The target is protein TonB from Erwinia, possibly a single domain of it.

Target sequence: MKILLLLLAITATCPAHADTHGIRYPDRAEQLRITGHAKVLYDIGEDGLVKNIRFTEAEPHYVFEREIVKGMKRWKFEEHHPRKDVPHEFTFASK

Starting nanobody, numbered sequentially along the chain: QVQLQESGGGLVQAGGSLRLSCAASGTTFLFSNAGWYRQAPGKEREFVATIDLVDDTNYADSVKGRFTISRDNAKNTVYLQMNSLKPEDTAVYYCAVEDPYSLGTPYWGQGTQVTVSS

Predicted structure:
Amino acid sequence: MKILLLLLAITATCPAHADTHGIRYPDRAEQLRITGHAKVLYDIGEDGLVKNIRFTEAEPHYVFEREIVKGMKRWKFEEHHPRKDVPHEFTFASK
Amino acid sequence: QVQLQESGGGLVQAGGSLRLSCAASGTTFLFSNAGWYRQAPGKEREFVATIDLVDDTNYADSVKGRFTISRDNAKNTVYLQMNSLKPEDTAVYYCAVEDPYSLGTPYWGQGTQVTVSS
Repeated sequence: MKILLLLLAITATCPAHADTHGIRYPDRAEQLRITGHAKVLYDIGEDGLVKNIRFTEAEPHYVFEREIVKGMKRWKFEEHHPRKDVPHEFTFASK
Repeated sequence: QVQLQESGGGLVQAGGSLRLSCAASGTTFLFSNAGWYRQAPGKEREFVATIDLVDDTNYADSVKGRFTISRDNAKNTVYLQMNSLKPEDTAVYYCAVEDPYSLGTPYWGQGTQVTVSS
């Protein structure tokens, strides 16, 4: 639910740390003020975990992918509701 | 162009150890999923081990506890440490790499022969 994510984002105002579904900003990219975006497709398994992460777009390449995968592996969805080819877009903006 | 070169195969007595190496050019293991597969004569190619781009590993049941996959990002190389080798481990071992933008189309090495004698 987007309302629930908004409440978690308000309580977790530290932008460099993961929240329930958050992705960390890579340290070197933050230091160098590199921004970007990425688009993925992923599946949700029976156990509610993210599987089969595939990148369909990333700009720049080879900057954000590791932190995206690390973060998405911590995501948890409702068990017994598998889904395939779920899209997601990430935006990385430095402050 | 992605190129993979396996090395470290050979003949070994049962109970012995070998370490396979897979050096890559044209891509980097730092941003890729990598794996080892094997094929015995007259058999289908089978999964042995994988390591993903965040270093999570997975193993076939037949090799768990005996084989270890790892990578050295500085040398752009993936390893398979094979301990407690058995005659049924005899096969050609193939390295595979899948970059994060591939939709399931891996690049393969030429293979290296491992032969375990009793």

Every structure and binding effect described here comes from computation, not measurement.

## Round 1: positions 30 and 53

Q: What happens when the binder's leucine 30 goes to arginine in CDR1, and leucine 53 to isoleucine in CDR2?

A: Predicted binding is about the same. Neither version settles into a reliable position on TonB, so there are no contacts to compare. The starting design remains the parent sequence.

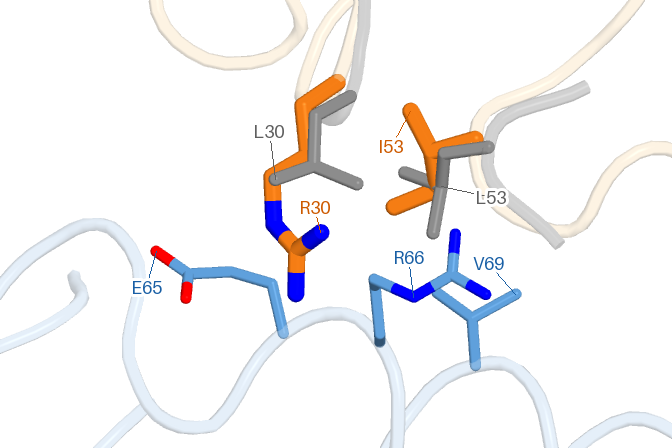
Leucine 30 to arginine and leucine 53 to isoleucine, with old side chains gray, new ones orange and target Glu65, Arg66 and Val69 blue. Each close-up shows one of several predicted models, with close polar atoms joined by dashes; the text goes by what most predictions agree on, which may be fewer bonds.

## Round 2: position 30

Q: What does leucine 30 to proline do?

A: The modelled interaction gets stronger. The previously uncertain binder now has a defined pose, with the backbone of Pro30 hydrogen bonding to the target's helical Arg66. Proline's ring restricts the backbone and may hold CDR1 in a suitable shape. Pro30 joins the parent sequence.

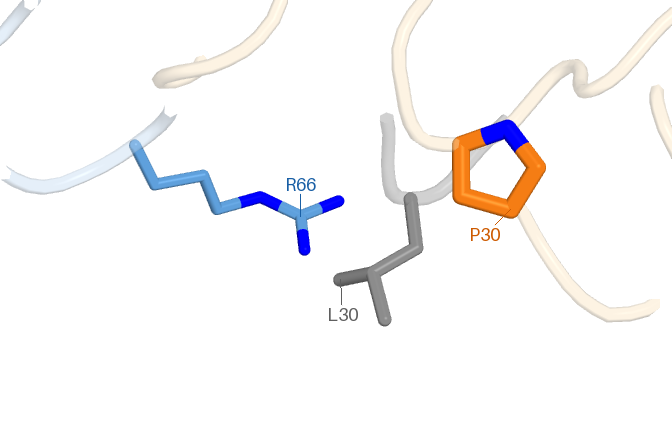
Leucine 30 to proline, with target Arg66.

## Round 3: position 30

Q: How does proline 30 to valine compare?

A: This swap is predicted to be harmful. The pose that allowed the bond to target Arg66 becomes uncertain. Valine is similar in size but lacks the ring, which suggests that backbone restraint matters here. Proline stays.

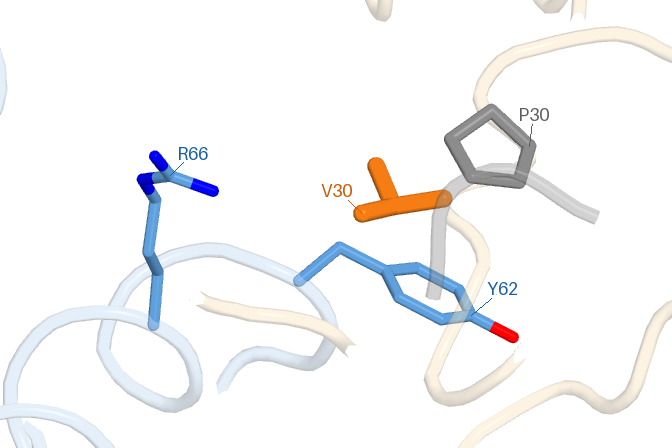
Proline 30 to valine, with target Tyr62 and Arg66.

## Round 4: position 101

Q: In CDR3, what follows from tyrosine 101 to arginine?

A: Predicted binding is much weaker. Tyr101 rests against the target's Phe55, Ala58, His61 and Glu65, and hydrogen bonds to Glu65. With arginine, no dependable pose emerges. Although it could in principle pair with glutamate, its flexible chain probably cannot replace the broad aromatic ring. Tyrosine is retained.

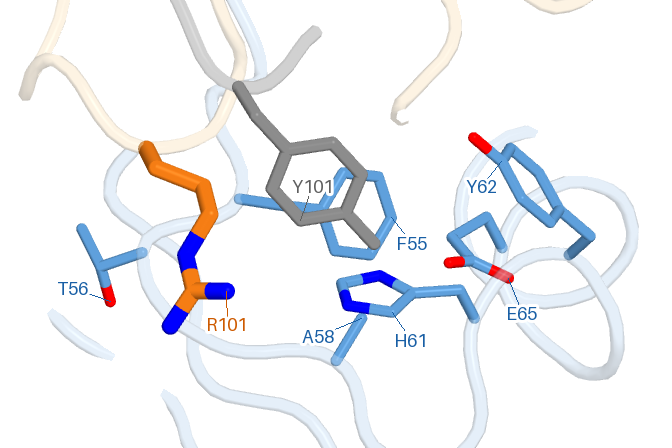
Tyrosine 101 to arginine, with target Phe55, Thr56, Ala58, His61, Tyr62 and Glu65.

## Round 5: position 31

Q: What is the effect of phenylalanine 31 to valine in CDR1?

A: The modelled interaction weakens. Phe31 lies against Tyr62 in a target loop and Arg66 in the helix, whereas the valine variant cannot be placed with confidence. Valine is likely too short to span those residues. The parent sequence is unchanged.

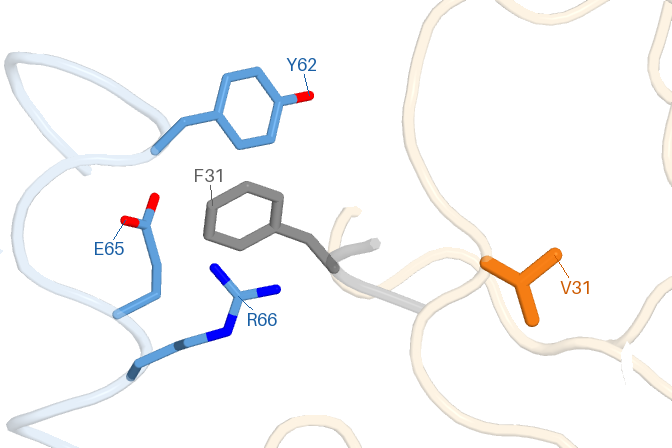
Phenylalanine 31 to valine, laid onto the earlier pose, with target Tyr62, Glu65 and Arg66.

## Round 6: position 56

Q: How does the design respond to aspartate 56 to serine in CDR2?

A: The swap is predicted to be very harmful. Asp56 sits against the target's Lys73 and forms a salt bridge with it; with serine, the binder's placement is unresolved. A short, neutral side chain cannot offer that charge pairing, which may explain the loss. Aspartate stays.

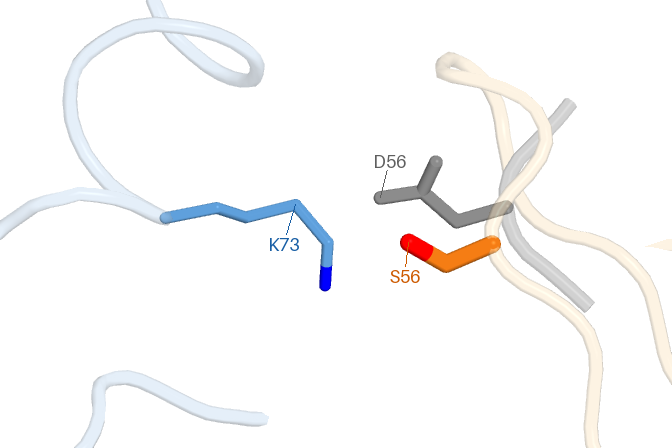
Aspartate 56 to serine, with target Lys73.

## Round 7: positions 53 and 101

Q: What comes of combining leucine 53 to tyrosine with tyrosine 101 to serine?

A: Predicted binding becomes much weaker, and the pose is no longer reliable. In the parent sequence, Leu53 touches target Val69 and hydrogen bonds through its backbone to Arg66, while Tyr101 covers the patch around Phe55 and Glu65. Tyrosine may crowd the helix and serine may leave a gap, but their effects cannot be separated. Both swaps are dropped.

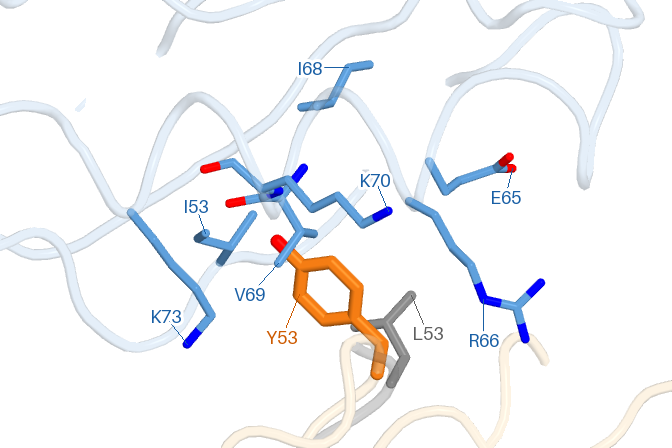
Leucine 53 to tyrosine, laid onto the earlier pose, with the target's own Ile53, Glu65, Arg66, Ile68, Val69, Lys70 and Lys73.

## Round 8: position 31

Q: Where does phenylalanine 31 to tryptophan lead?

A: It is predicted to be helpful. Trp31 keeps phenylalanine's contacts with target Tyr62 and Arg66 and also reaches Val63 and Glu65. Elsewhere, the binder's Asp99 gains a hydrogen bond to Tyr62. The larger ring system seems to cover this surface more fully, consistent with the weaker prediction for valine. Trp31 is carried forward.

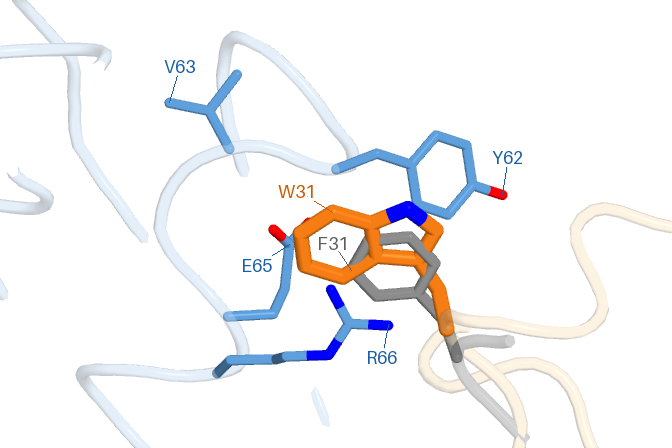
Phenylalanine 31 to tryptophan, with target Tyr62, Val63, Glu65 and Arg66.

## Round 9: positions 99 and 100

Q: What do aspartate 99 to glutamate and proline 100 to isoleucine do together in CDR3?

A: The modelled interaction gets stronger. Glu99 gives up the hydrogen bond to target Tyr62 and has no lasting contact of its own. Ile100 preserves proline's packing and backbone-to-backbone hydrogen bond with Phe55, on a target strand, and additionally touches Glu65. The binder's Leu53 gains Glu65 but loses Val69, and Trp31 loses Val63.

Better nonpolar packing at position 100 is a plausible reason, but neither swap can be credited alone. Both enter the parent sequence.

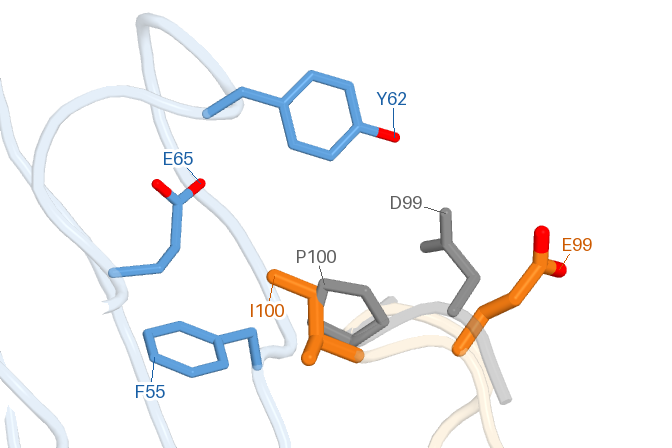
Aspartate 99 to glutamate and proline 100 to isoleucine, with target Phe55, Tyr62 and Glu65.

## Round 10: position 31

Q: And tryptophan 31 to arginine?

A: Predicted binding is far weaker. Trp31 lies across target Tyr62, Glu65 and Arg66, but the arginine variant has no well-defined pose. It removes the aromatic surface and may bring a positive charge close to Arg66. Together with valine, this points to a preference for a large ring. Tryptophan remains.

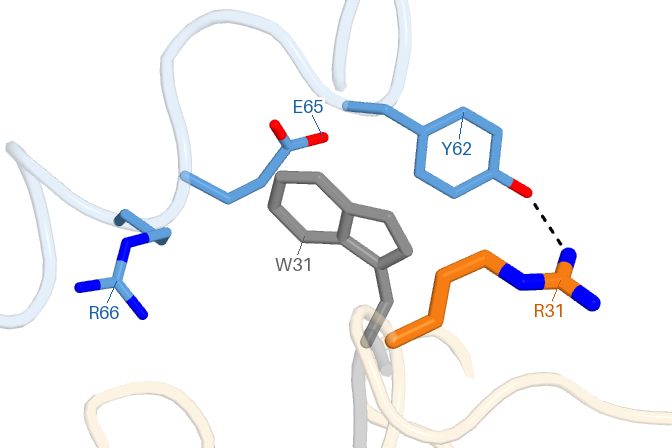
Tryptophan 31 to arginine, with target Tyr62, Glu65 and Arg66.

## Round 11: position 104

Q: How does glycine 104 to serine fare in CDR3?

A: The swap is predicted to be harmful. Gly104 only grazes the target's Arg54, and Ser104 makes no consistent contact. The binder's Trp31 also loses touch with Glu65. These small differences do not clearly explain the result, though the loop may need glycine's backbone freedom. Glycine is kept.

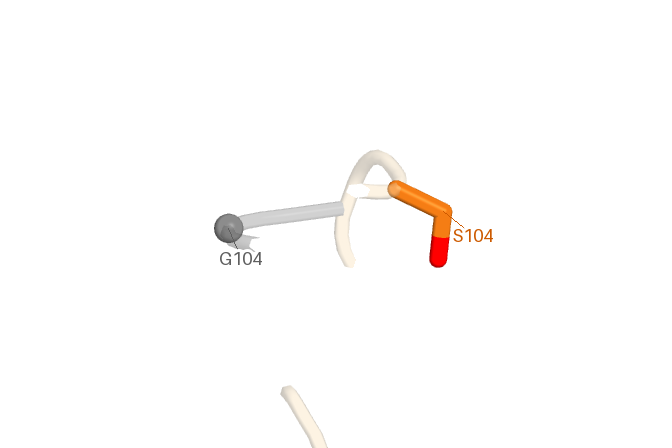
Glycine 104 to serine, with the old binder laid onto the new pose and no target residue close enough to draw.

## Round 12: position 52

Q: What does aspartate 52 to tryptophan change in CDR2?

A: The modelled interaction gets much weaker. Asp52, like Asp56, forms a salt bridge with target Lys73, and with tryptophan the pose becomes doubtful. Lost charge and added bulk could both contribute. The parent sequence keeps aspartate.

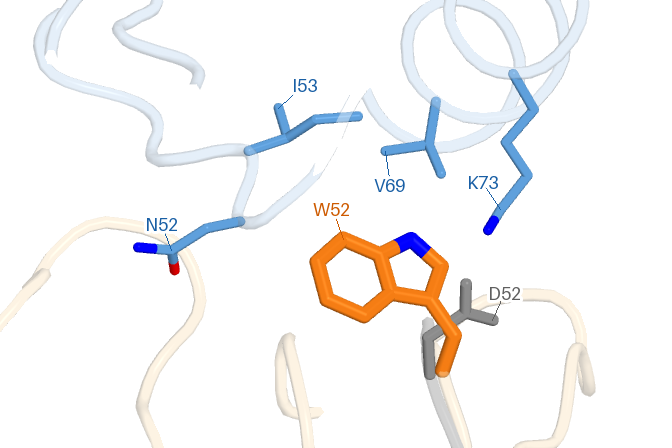
Aspartate 52 to tryptophan, laid onto the earlier pose, with the target's Asn52, Ile53, Val69 and Lys73.

## Round 13: position 100

Q: What results from isoleucine 100 to asparagine?

A: It is predicted to be very harmful. Ile100 packs against target Phe55 and Glu65 and shares a backbone hydrogen bond with Phe55. Asn100 only brushes these residues, and the bond is gone. A nonpolar side chain, whether proline or isoleucine, appears to help seat the backbone against the strand. Isoleucine stays.

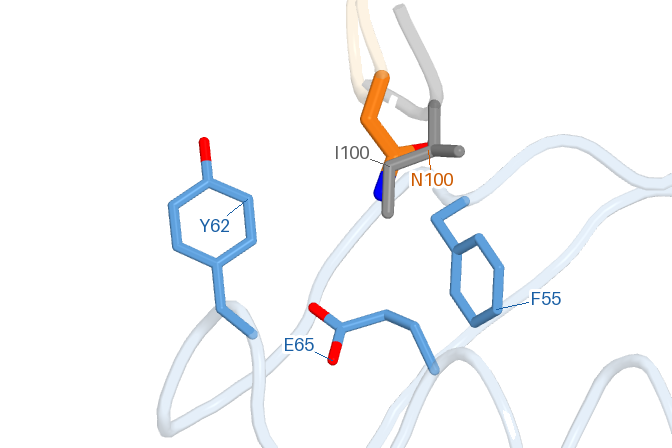
Isoleucine 100 to asparagine, with target Phe55, Tyr62 and Glu65.

## Round 14: position 53

Q: What does leucine 53 to isoleucine do on its own?

A: Predicted binding is stronger. Leu53 touches target Glu65 and Arg66; Ile53 keeps both, and recovers the Val69 contact and the backbone hydrogen bond to Arg66. Branching closer to the backbone may suit the helix surface better. The same swap brought no apparent gain in round 1, but there it came with arginine at position 30, in a binder with no settled pose. Ile53 is adopted.

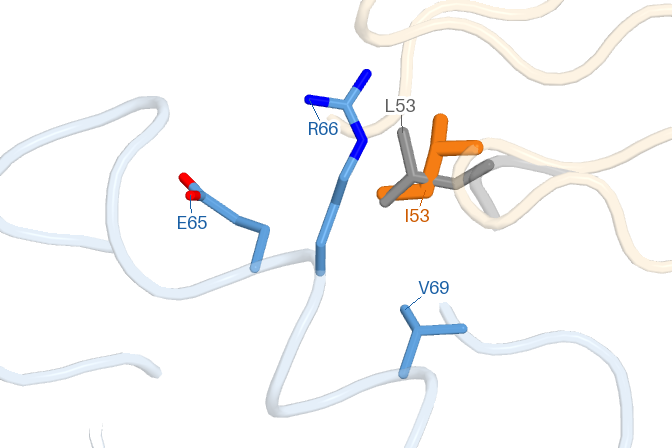
Leucine 53 to isoleucine, with target Glu65, Arg66 and Val69.

## Round 15: position 101

Q: How does tyrosine 101 to arginine play out in the current parent sequence?

A: The modelled interaction is much weaker. This time the variant has a defined pose, with Arg101 touching target His61 and hydrogen bonding to His61 and Tyr62. However, it gives up tyrosine's packing on Phe55, Ala58, Tyr62 and Glu65, along with the hydrogen bond to Glu65. The new polar bonds apparently cannot make up for that fit. Tyr101 is retained.

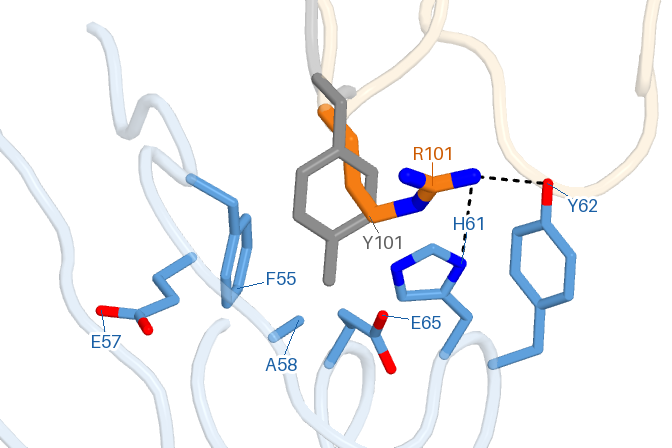
Tyrosine 101 to arginine, with target Phe55, Glu57, Ala58, His61, Tyr62 and Glu65.

## Round 16: position 52

Q: What is the outcome of aspartate 52 to glutamate?

A: Predicted binding is weaker. Glu52 still forms the salt bridge with target Lys73, but the binder's neighbouring Ile53 loses contact with Glu65 and Val69. The longer side chain probably shifts CDR2 on the helix, so length seems to matter as well as charge. Aspartate stays.

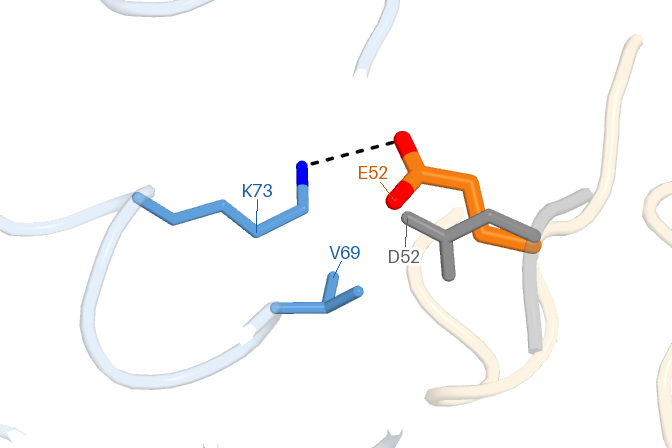
Aspartate 52 to glutamate, with target Val69 and Lys73.

## The resulting design

The best design is the round 14 sequence, which carries Pro30, Trp31, Ile53, Glu99 and Ile100. It has a confidently modelled interface, and its predicted binding is far stronger than the starting design's.

Its sequence is: QVQLQESGGGLVQAGGSLRLSCAASGTTFPWSNAGWYRQAPGKEREFVATIDIVDDTNYADSVKGRFTISRDNAKNTVYLQMNSLKPEDTAVYYCAVEEIYSLGTPYWGQGTQVTVSS

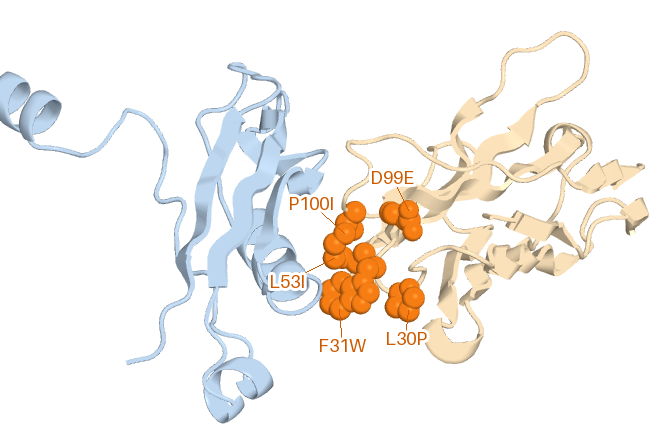
The whole final complex, with the target pale blue, the binder pale orange and side chains that differ from the start as orange spheres.

## What TonB wants from a binder

The predictions favor a binder that covers the target's helix from Glu65 to Lys73, the loop at His61 and Tyr62, and the strand around Phe55.

In CDR1, they favor proline at 30, with its backbone bonded to target Arg66, and a large aromatic at 31, preferably tryptophan. In CDR2, they favor short acidic side chains at 52 and 56 to pair with target Lys73, and isoleucine at 53 against the helix. In CDR3, they favor a nonpolar residue at 100 against target Phe55, tyrosine at 101 for its ring and its bond to Glu65, and glycine at 104. The binder's Thr28, Val54 and Leu103 also touch the target, but are untested.

The predictions argue against replacing the aromatic at 31 with valine or arginine, or the one at 101 with arginine. They also disfavor asparagine at 100, removing either negative charge that faces target Lys73, and lengthening the side chain at 52, even when its salt bridge survives.